# Substitutions in a minibinder against thiamine-phosphate pyrophosphorylase

The target was thiamine-phosphate pyrophosphorylase from Flavobacteriaceae.

Target sequence: MQEQQKLHLNQLGIYRKSMEVFHLSRRIVDYITDDKDVLSLHKSNKDVDIYADRLVMNSLSLVPKIVETENEKNASLKLKFAKSIRYSIDKLQQDCKDLEQAKIHGKEFIGILKKELKKLQAIHCNYINSLTQL

Starting binder: MKKKKKKELKKLEKKAKKQFKFINIILAALEFAIDDDDDDDDDDDEIIIKLLSDALNNMIKKLEYYLKKIKELEKEIKKE

Structure prediction before any mutation:
Amino acid sequence: MQEQQKLHLNQLGIYRKSMEVFHLSRRIVDYITDDKDVLSLHKSNKDVDIYADRLVMNSLSLVPKIVETENEKNASLKLKFAKSIRYSIDKLQQDCKDLEQAKIHGKEFIGILKKELKKLQAIHCNYINSLTQL
Amino acid sequence: MKKKKKKELKKLEKKAKKQFKFINIILAALEFAIDDDDDDDDDDDEIIIKLLSDALNNMIKKLEYYLKKIKELEKEIKKE
């Protein structure tokens, strides 16, 4: 039997994990930048603040991309949107690598985020597979 | 010239801070709307989620624009 039912967003693993990644990313940035606001991060020339700024902005956009994907009725365009989410995950993984190399306090929190991003990557792969069936 | 640019910079900074606060409010509302969505086929939930998501995307784009302009203007002020 083919899976034909549309799942509610709150039941989608990709939504739930992406929201977890965003919340974790925000807490980590607050810690490693000593609670700098987004404006201060964006204006900074320090490498840590540049990477932290990117991490916040990249993680902020995950959930809207998932909503846009789920609302798209055209199967070909929906698959295109879903595939583009991988690019966002890759950017977050690179932000984590850059933060680790910047010799920050709290590297263990970056390690936790990296593990969650690997889980998100696996969930994304399953999400793409579900969209390409039939 | 420098004084006028510094006044414009402070105005942009106020806009960026306000925009980010509003983004956080809309994101929390979106999270609540998605998590509270149930199985009873309420089309209003889908409409609300789409409206909040579209608003969030537009507000993120505005924030990125303000932040870009702030960085450009700061570089101009430093050169003077």
């Amino acid at each position: 039997m083919q899976e034909q039912q549309k799942l509610h967003l709150n039941q989608l693993g990709i939504y739930r994990k992406s929201m977890e990644v965003f919340h974790l990313s925000r807490r980590i940035v607050d810690y490693i930048t000593d609670d700098k606001d987004v404006l201060s991060l964006h204006k900074s020339n320090k490498d840590v603040d540049i990477y932290a700024d990117r991490l916040v902005m990249n993680s902020l956009s995950l959930v809207p991309k998932i909503v846009e994907t789920e609302n798209e009725k055209n199967a070909s365009l929906k698959l295109k949107f879903a595939k583009s989410i991988r690019y966002s995950i890759d950017k977050l993984q690179q932000d984590c690598k850059d933060l680790e190399q910047a010799k920050i306090h709290g590297k263990e929190f970056i390690g936790i985020l990296k593990k969650e991003l690997k889980k998100l990557q696996a969930i994304h792969c399953n999400y793409i597979n579900s969209l390409t069936q039939l | 010239m420098k004084k006028k640019k510094k006044k414009e910079l402070k105005k942009l900074e106020k806009k960026a801070k306000k925009q980010f606060k509003f983004i956080n409010i809309i994101l929390a509302a979106l999270e609540f709307a998605i998590d509270d969505d149930d199985d009873d086929d309420d089309d209003d939930d889908e409409i609300i989620i789409k409206l909040l998501s579209d608003a969030l995307n537009n507000m993120i784009k505005k924030l990125e624009y303000y932040l870009k302009k702030i960085k450009e203007l700061e570089k101009e002020i430093k050169k003077e």

All structures and outcomes came from computation, not from experimental measurement.

## Leu67Glu

Leu67Glu gave a poorer predicted binder. Leu67, in the binder's second helix, had packed against target Leu39 and His42, whereas the variant could not be placed reliably. A carboxylate probably suited this partly nonpolar patch badly.

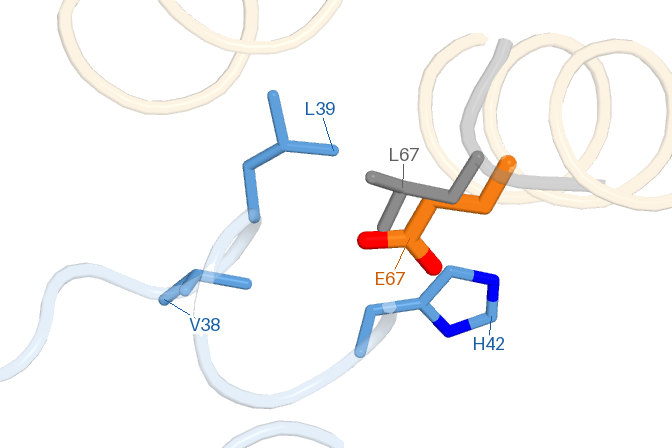
Leu67Glu (old side chain gray, new orange) with target Val38, Leu39 and His42 (blue). In every panel, a dashed line is a polar contact in that particular model; the text goes by what most predictions agree on, which may be fewer bonds.

## Glu31Asp

Glu31Asp left predicted binding unchanged. This first-helix residue still touched target Met19 but switched its hydrogen bond from target His23 to Tyr15. The new partner may have compensated for the old.

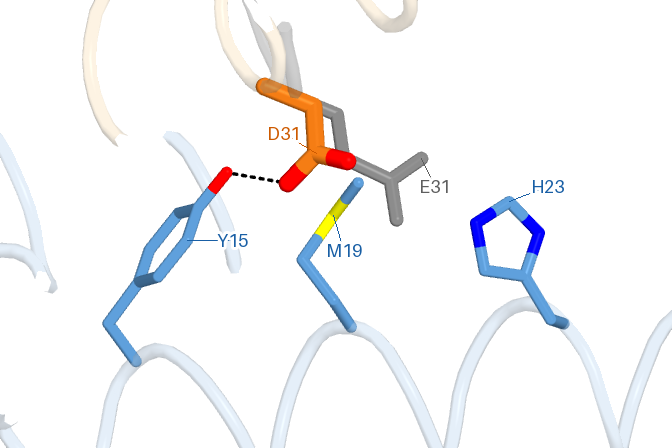
Glu31Asp with target Tyr15, Met19 and His23.

## Leu30Ile and Glu74Val

Leu30Ile with Glu74Val came out far behind in the prediction, without a dependable pose. Binder Leu30 had only grazed target Val63, while Glu74, in the second helix, had formed a salt bridge with target Lys43. Valine cannot supply that charge, although neither substitution was tested alone.

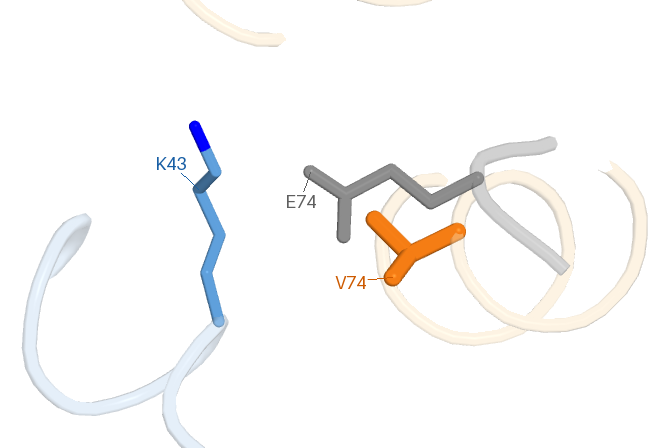
Glu74Val with target Lys43.

## Leu27Asp

Leu27Asp greatly reduced predicted binding. Leu27, in the first helix, had rested against target Phe22 and Leu60, and its replacement left the binding mode uncertain. Aspartate's short side chain probably put charge against these hydrophobic residues while offering little packing.

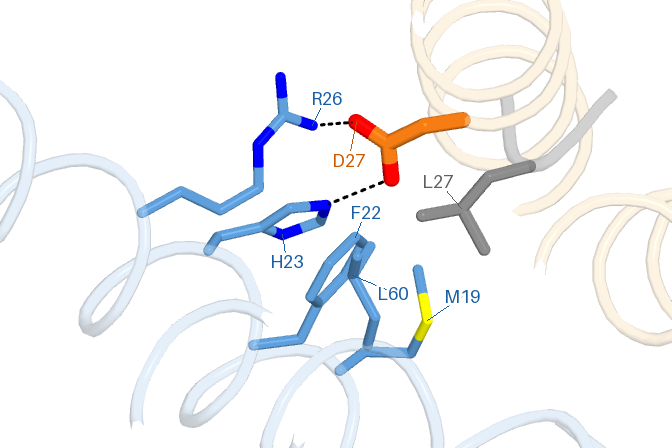
Leu27Asp with target Met19, Phe22, His23, Arg26 and Leu60.

## Phe20Trp

Phe20Trp outperformed the parent in silico and was carried forward. Tryptophan kept this first-helix position's contacts with target Arg26 and Val38 and also reached Leu60, while binder Leu27 gained contact with target Met19. The larger ring probably filled the site more completely.

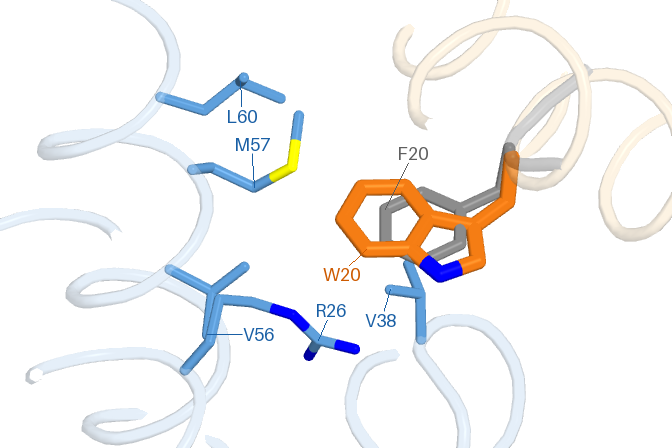
Phe20Trp with target Arg26, Val38, Val56, Met57 and Leu60.

## Ile23Glu and Glu31Asp

Combining Ile23Glu and Glu31Asp gave a much poorer predicted binder with no trustworthy pose. Glu31Asp had been neutral in the earlier parent, making Ile23Glu the likelier cause. Binder Ile23 had packed against target Leu60, where burying a charge would be costly.

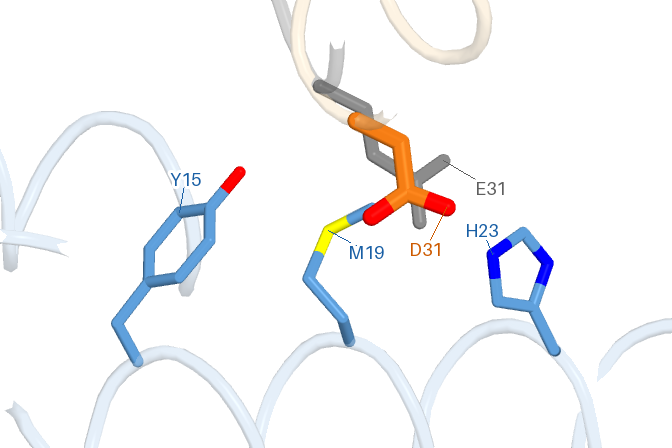
Glu31Asp with target Tyr15, Met19 and His23.

## Glu31Val and Asp35Ser

The Glu31Val and Asp35Ser variant underperformed in silico. Binder Val31 still touched target Met19 but could not hydrogen-bond to His23. Ser35, at the end of the first helix, lost the backbone hydrogen bond to target Asn10, as did binder Ile34 and Asp37. Either substitution could have been responsible.

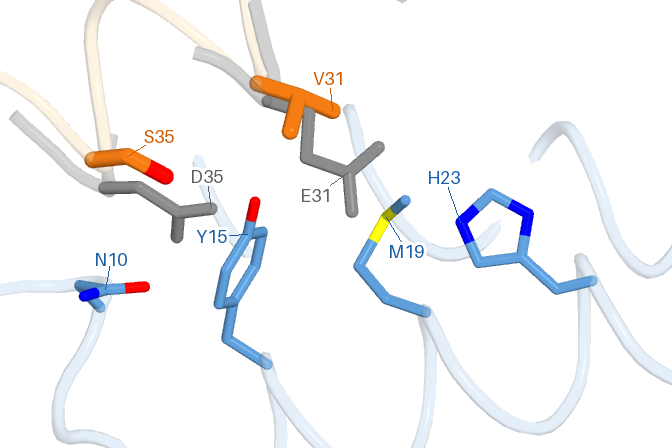
Glu31Val and Asp35Ser with target Asn10, Tyr15, Met19 and His23.

## Asp38Ala and Leu73Thr

With Asp38Ala and Leu73Thr, predicted binding stayed level. Asp38, in the binder's loop, had only brushed target His8, and alanine made no lasting contact. Neither did leucine or threonine at binder position 73. Binder Ile34 and Asp37 again lost their backbone hydrogen bonds to target Asn10, suggesting that these contributed little.

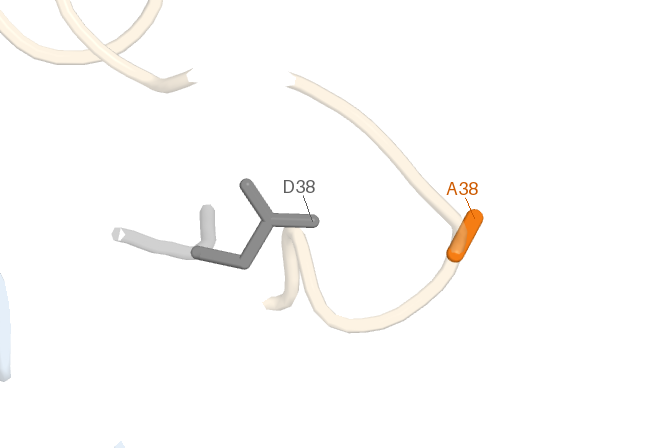
Asp38Ala, with the old binder laid onto the new pose and no target residue close enough to draw.

## Glu31His and Glu74Ile

Glu31His plus Glu74Ile came out behind in the prediction. Binder His31 touched target Met19 and hydrogen-bonded to Tyr15, much as the tolerated aspartate had. Ile74 still packed against target Lys43, but without the salt bridge. Binder Asp37 also lost its hold on target His8 and Asn10. These losses may have outweighed a new salt bridge between binder Asp35 and target Arg16.

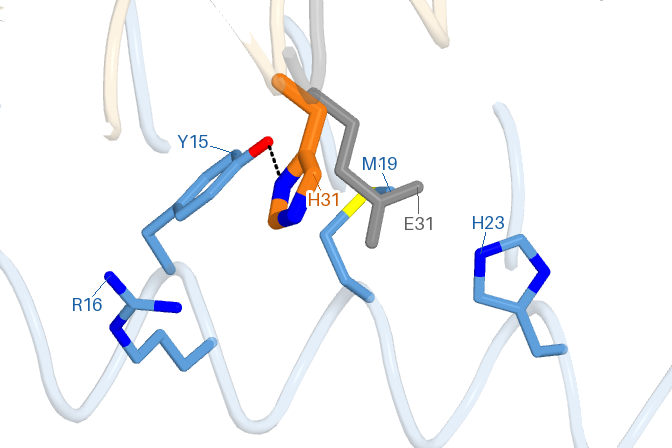
Glu31His with target Tyr15, Arg16, Met19 and His23.

## Ile34Arg and Lys71Ser

Predicted binding fell with Ile34Arg and Lys71Ser. Ile34, late in the first helix, had packed against target Leu9, Asn10 and Tyr15. Arginine kept only Tyr15 and brought positive charge near target Arg16, a plausible source of repulsion. Binder position 71 traded packing on target His42 for a hydrogen bond, and binder Asp37 lost its contacts, so the cause was not isolated.

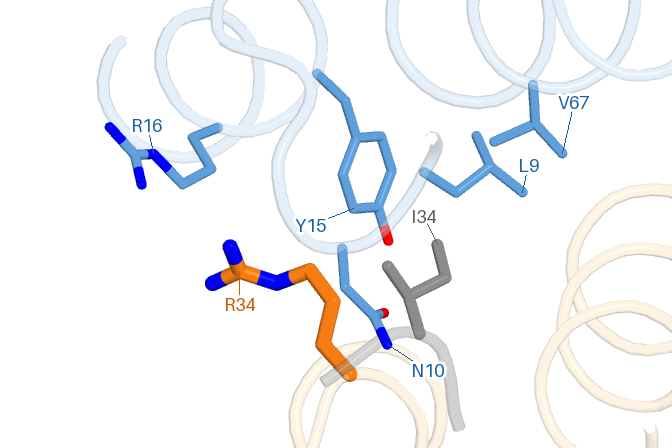
Ile34Arg with target Leu9, Asn10, Tyr15, Arg16 and Val67.

## Leu27Glu and Glu46Thr

Leu27Glu with Glu46Thr performed like the parent in silico. Binder Glu27 lost target Met19 but still packed against Phe22 and Leu60. Being longer than aspartate, glutamate may have laid its methylene groups on this patch while holding its charge clear. In the second helix, Glu46Thr exchanged salt bridges to target Lys6 and Lys73 for a hydrogen bond to Lys6, and binder Asp35 gained one to target Tyr15.

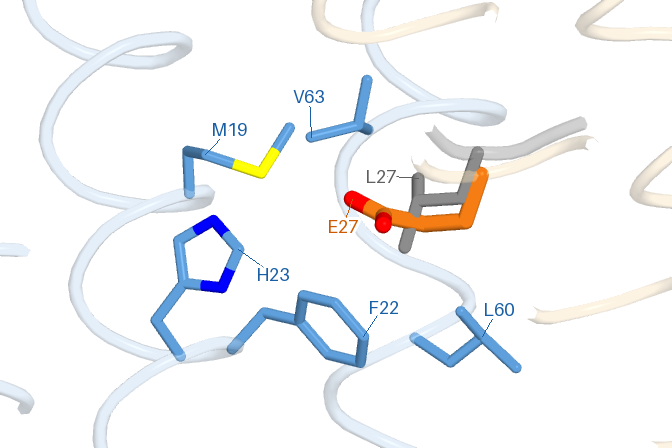
Leu27Glu with target Met19, Phe22, His23, Leu60 and Val63.

## Asp38Ala and Asp42Ser

Asp38Ala and Asp42Ser together made no appreciable difference to predicted binding. Both binder loop positions were peripheral: Ala38 skimmed target His8 and Asn10, and Ser42 gave up a marginal contact with target Lys6. The backbone hydrogen bonds from binder Ile34 and Asp37 to target Asn10 again appeared dispensable.

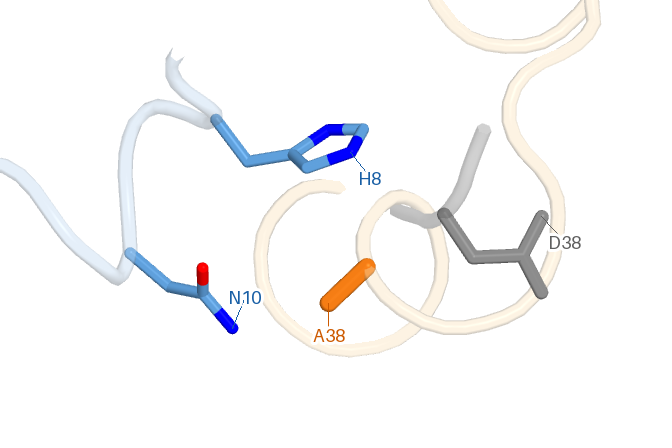
Asp38Ala with target His8 and Asn10.

## Asp37Trp and Leu67Phe

Asp37Trp with Leu67Phe made a better predicted binder, which became the parent. In the binder's loop, Trp37 replaced hydrogen bonds to target His8 and Asn10 with packing across His8, Gln11, Leu12 and Tyr15. Binder Phe67 kept target Leu39 and His42 and added Val38, while binder Asp35 formed a salt bridge with target Arg16. Both rings plausibly buried more nonpolar surface, but their contributions could not be separated.

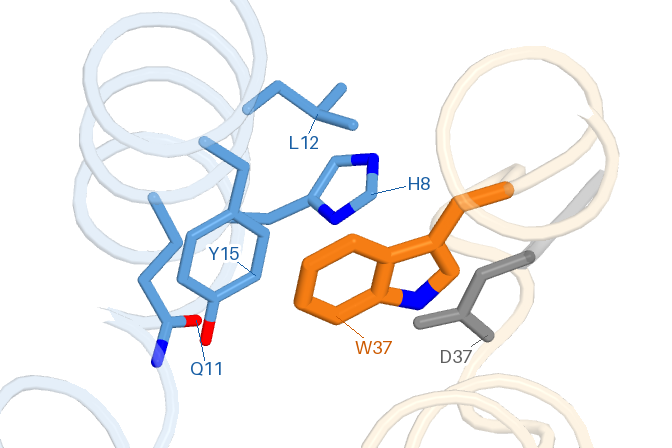
Asp37Trp with target His8, Gln11, Leu12 and Tyr15.

## Asp38Gly

Predicted binding was unchanged by Asp38Gly. A glancing contact between the binder's loop and target His8 became a backbone hydrogen bond. As with alanine, the aspartate side chain seemed unnecessary.

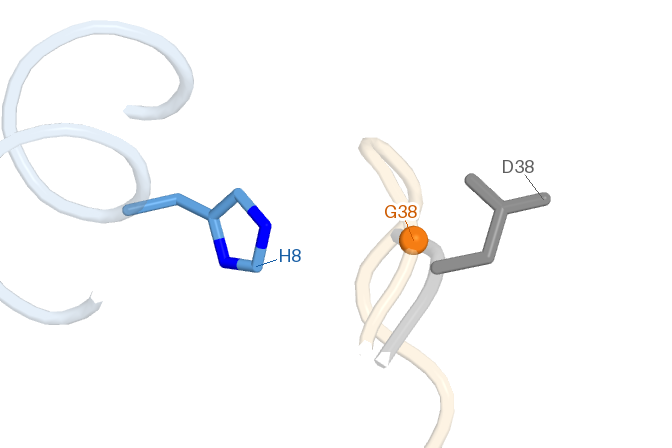
Asp38Gly with target His8.

## Asn57His and Glu74Arg

Asn57His paired with Glu74Arg underperformed in silico. His57, in the second helix, touched target Pro64 just as asparagine had. Binder Arg74 packed against target Lys43 and hydrogen-bonded to its backbone, but the charge reversal removed the salt bridge, possibly explaining the decline. Binder Asp35 and Lys71 also lost their respective contacts with target Arg16 and His42, despite some added packing elsewhere.

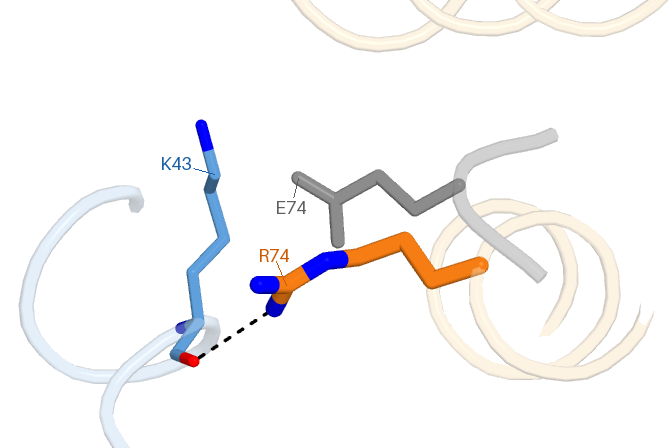
Glu74Arg with target Lys43.

## Ile70Met

Ile70Met reduced predicted binding. Ile70, in the second helix, had made scant contact with target Leu39, whereas methionine packed against both Leu39 and Lys43. However, the salt bridges from binder Glu74 to target Lys43 and from binder Asp35 to target Arg16 disappeared. The added packing may have cost more than it gained by disturbing these pairings.

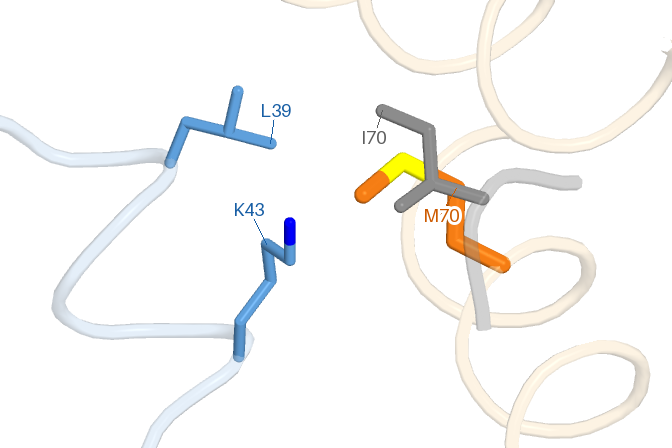
Ile70Met with target Leu39 and Lys43.

## The final design

The best design carried Phe20Trp, Asp37Trp and Leu67Phe. It came out far ahead of the starting binder in the prediction, with a confidently modelled interface.

Final binder: MKKKKKKELKKLEKKAKKQWKFINIILAALEFAIDDWDDDDDDDDEIIIKLLSDALNNMIKKLEYYFKKIKELEKEIKKE

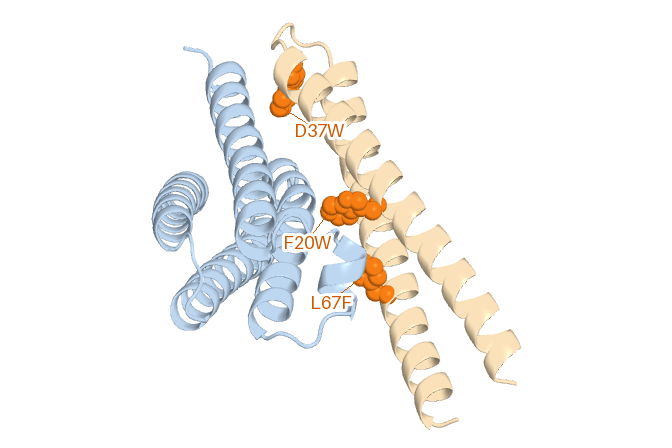
The final complex, with the target pale blue, the binder pale orange and side chains differing from the start as orange spheres.

## What this target wants from a binder

The predictions favored a hydrophobic center, with binder Ile23, Leu27 and Ile60 covering target Met19, Phe22 and Leu60. Large aromatics suited the surrounding sites: Trp20 against target Arg26, Val38 and Leu60 and, introduced together, Trp37 against target His8, Gln11, Leu12 and Tyr15 and Phe67 against target Val38, Leu39 and His42.

They also favored retaining acids at binder positions 31, 35 and 74, which in the final design met target His23, Arg16 and Lys43, respectively. Every variant that lost the Glu74 salt bridge fell behind, although other changes always accompanied that loss. Binder position 38 was permissive.

The predictions argued against aspartate at binder position 27, where glutamate was tolerated, glutamate at 67 and methionine at 70. Paired substitutions also cautioned against glutamate at 23 and arginine at 34. Overall, they favored added packing that left the target's basic side chains with acidic partners.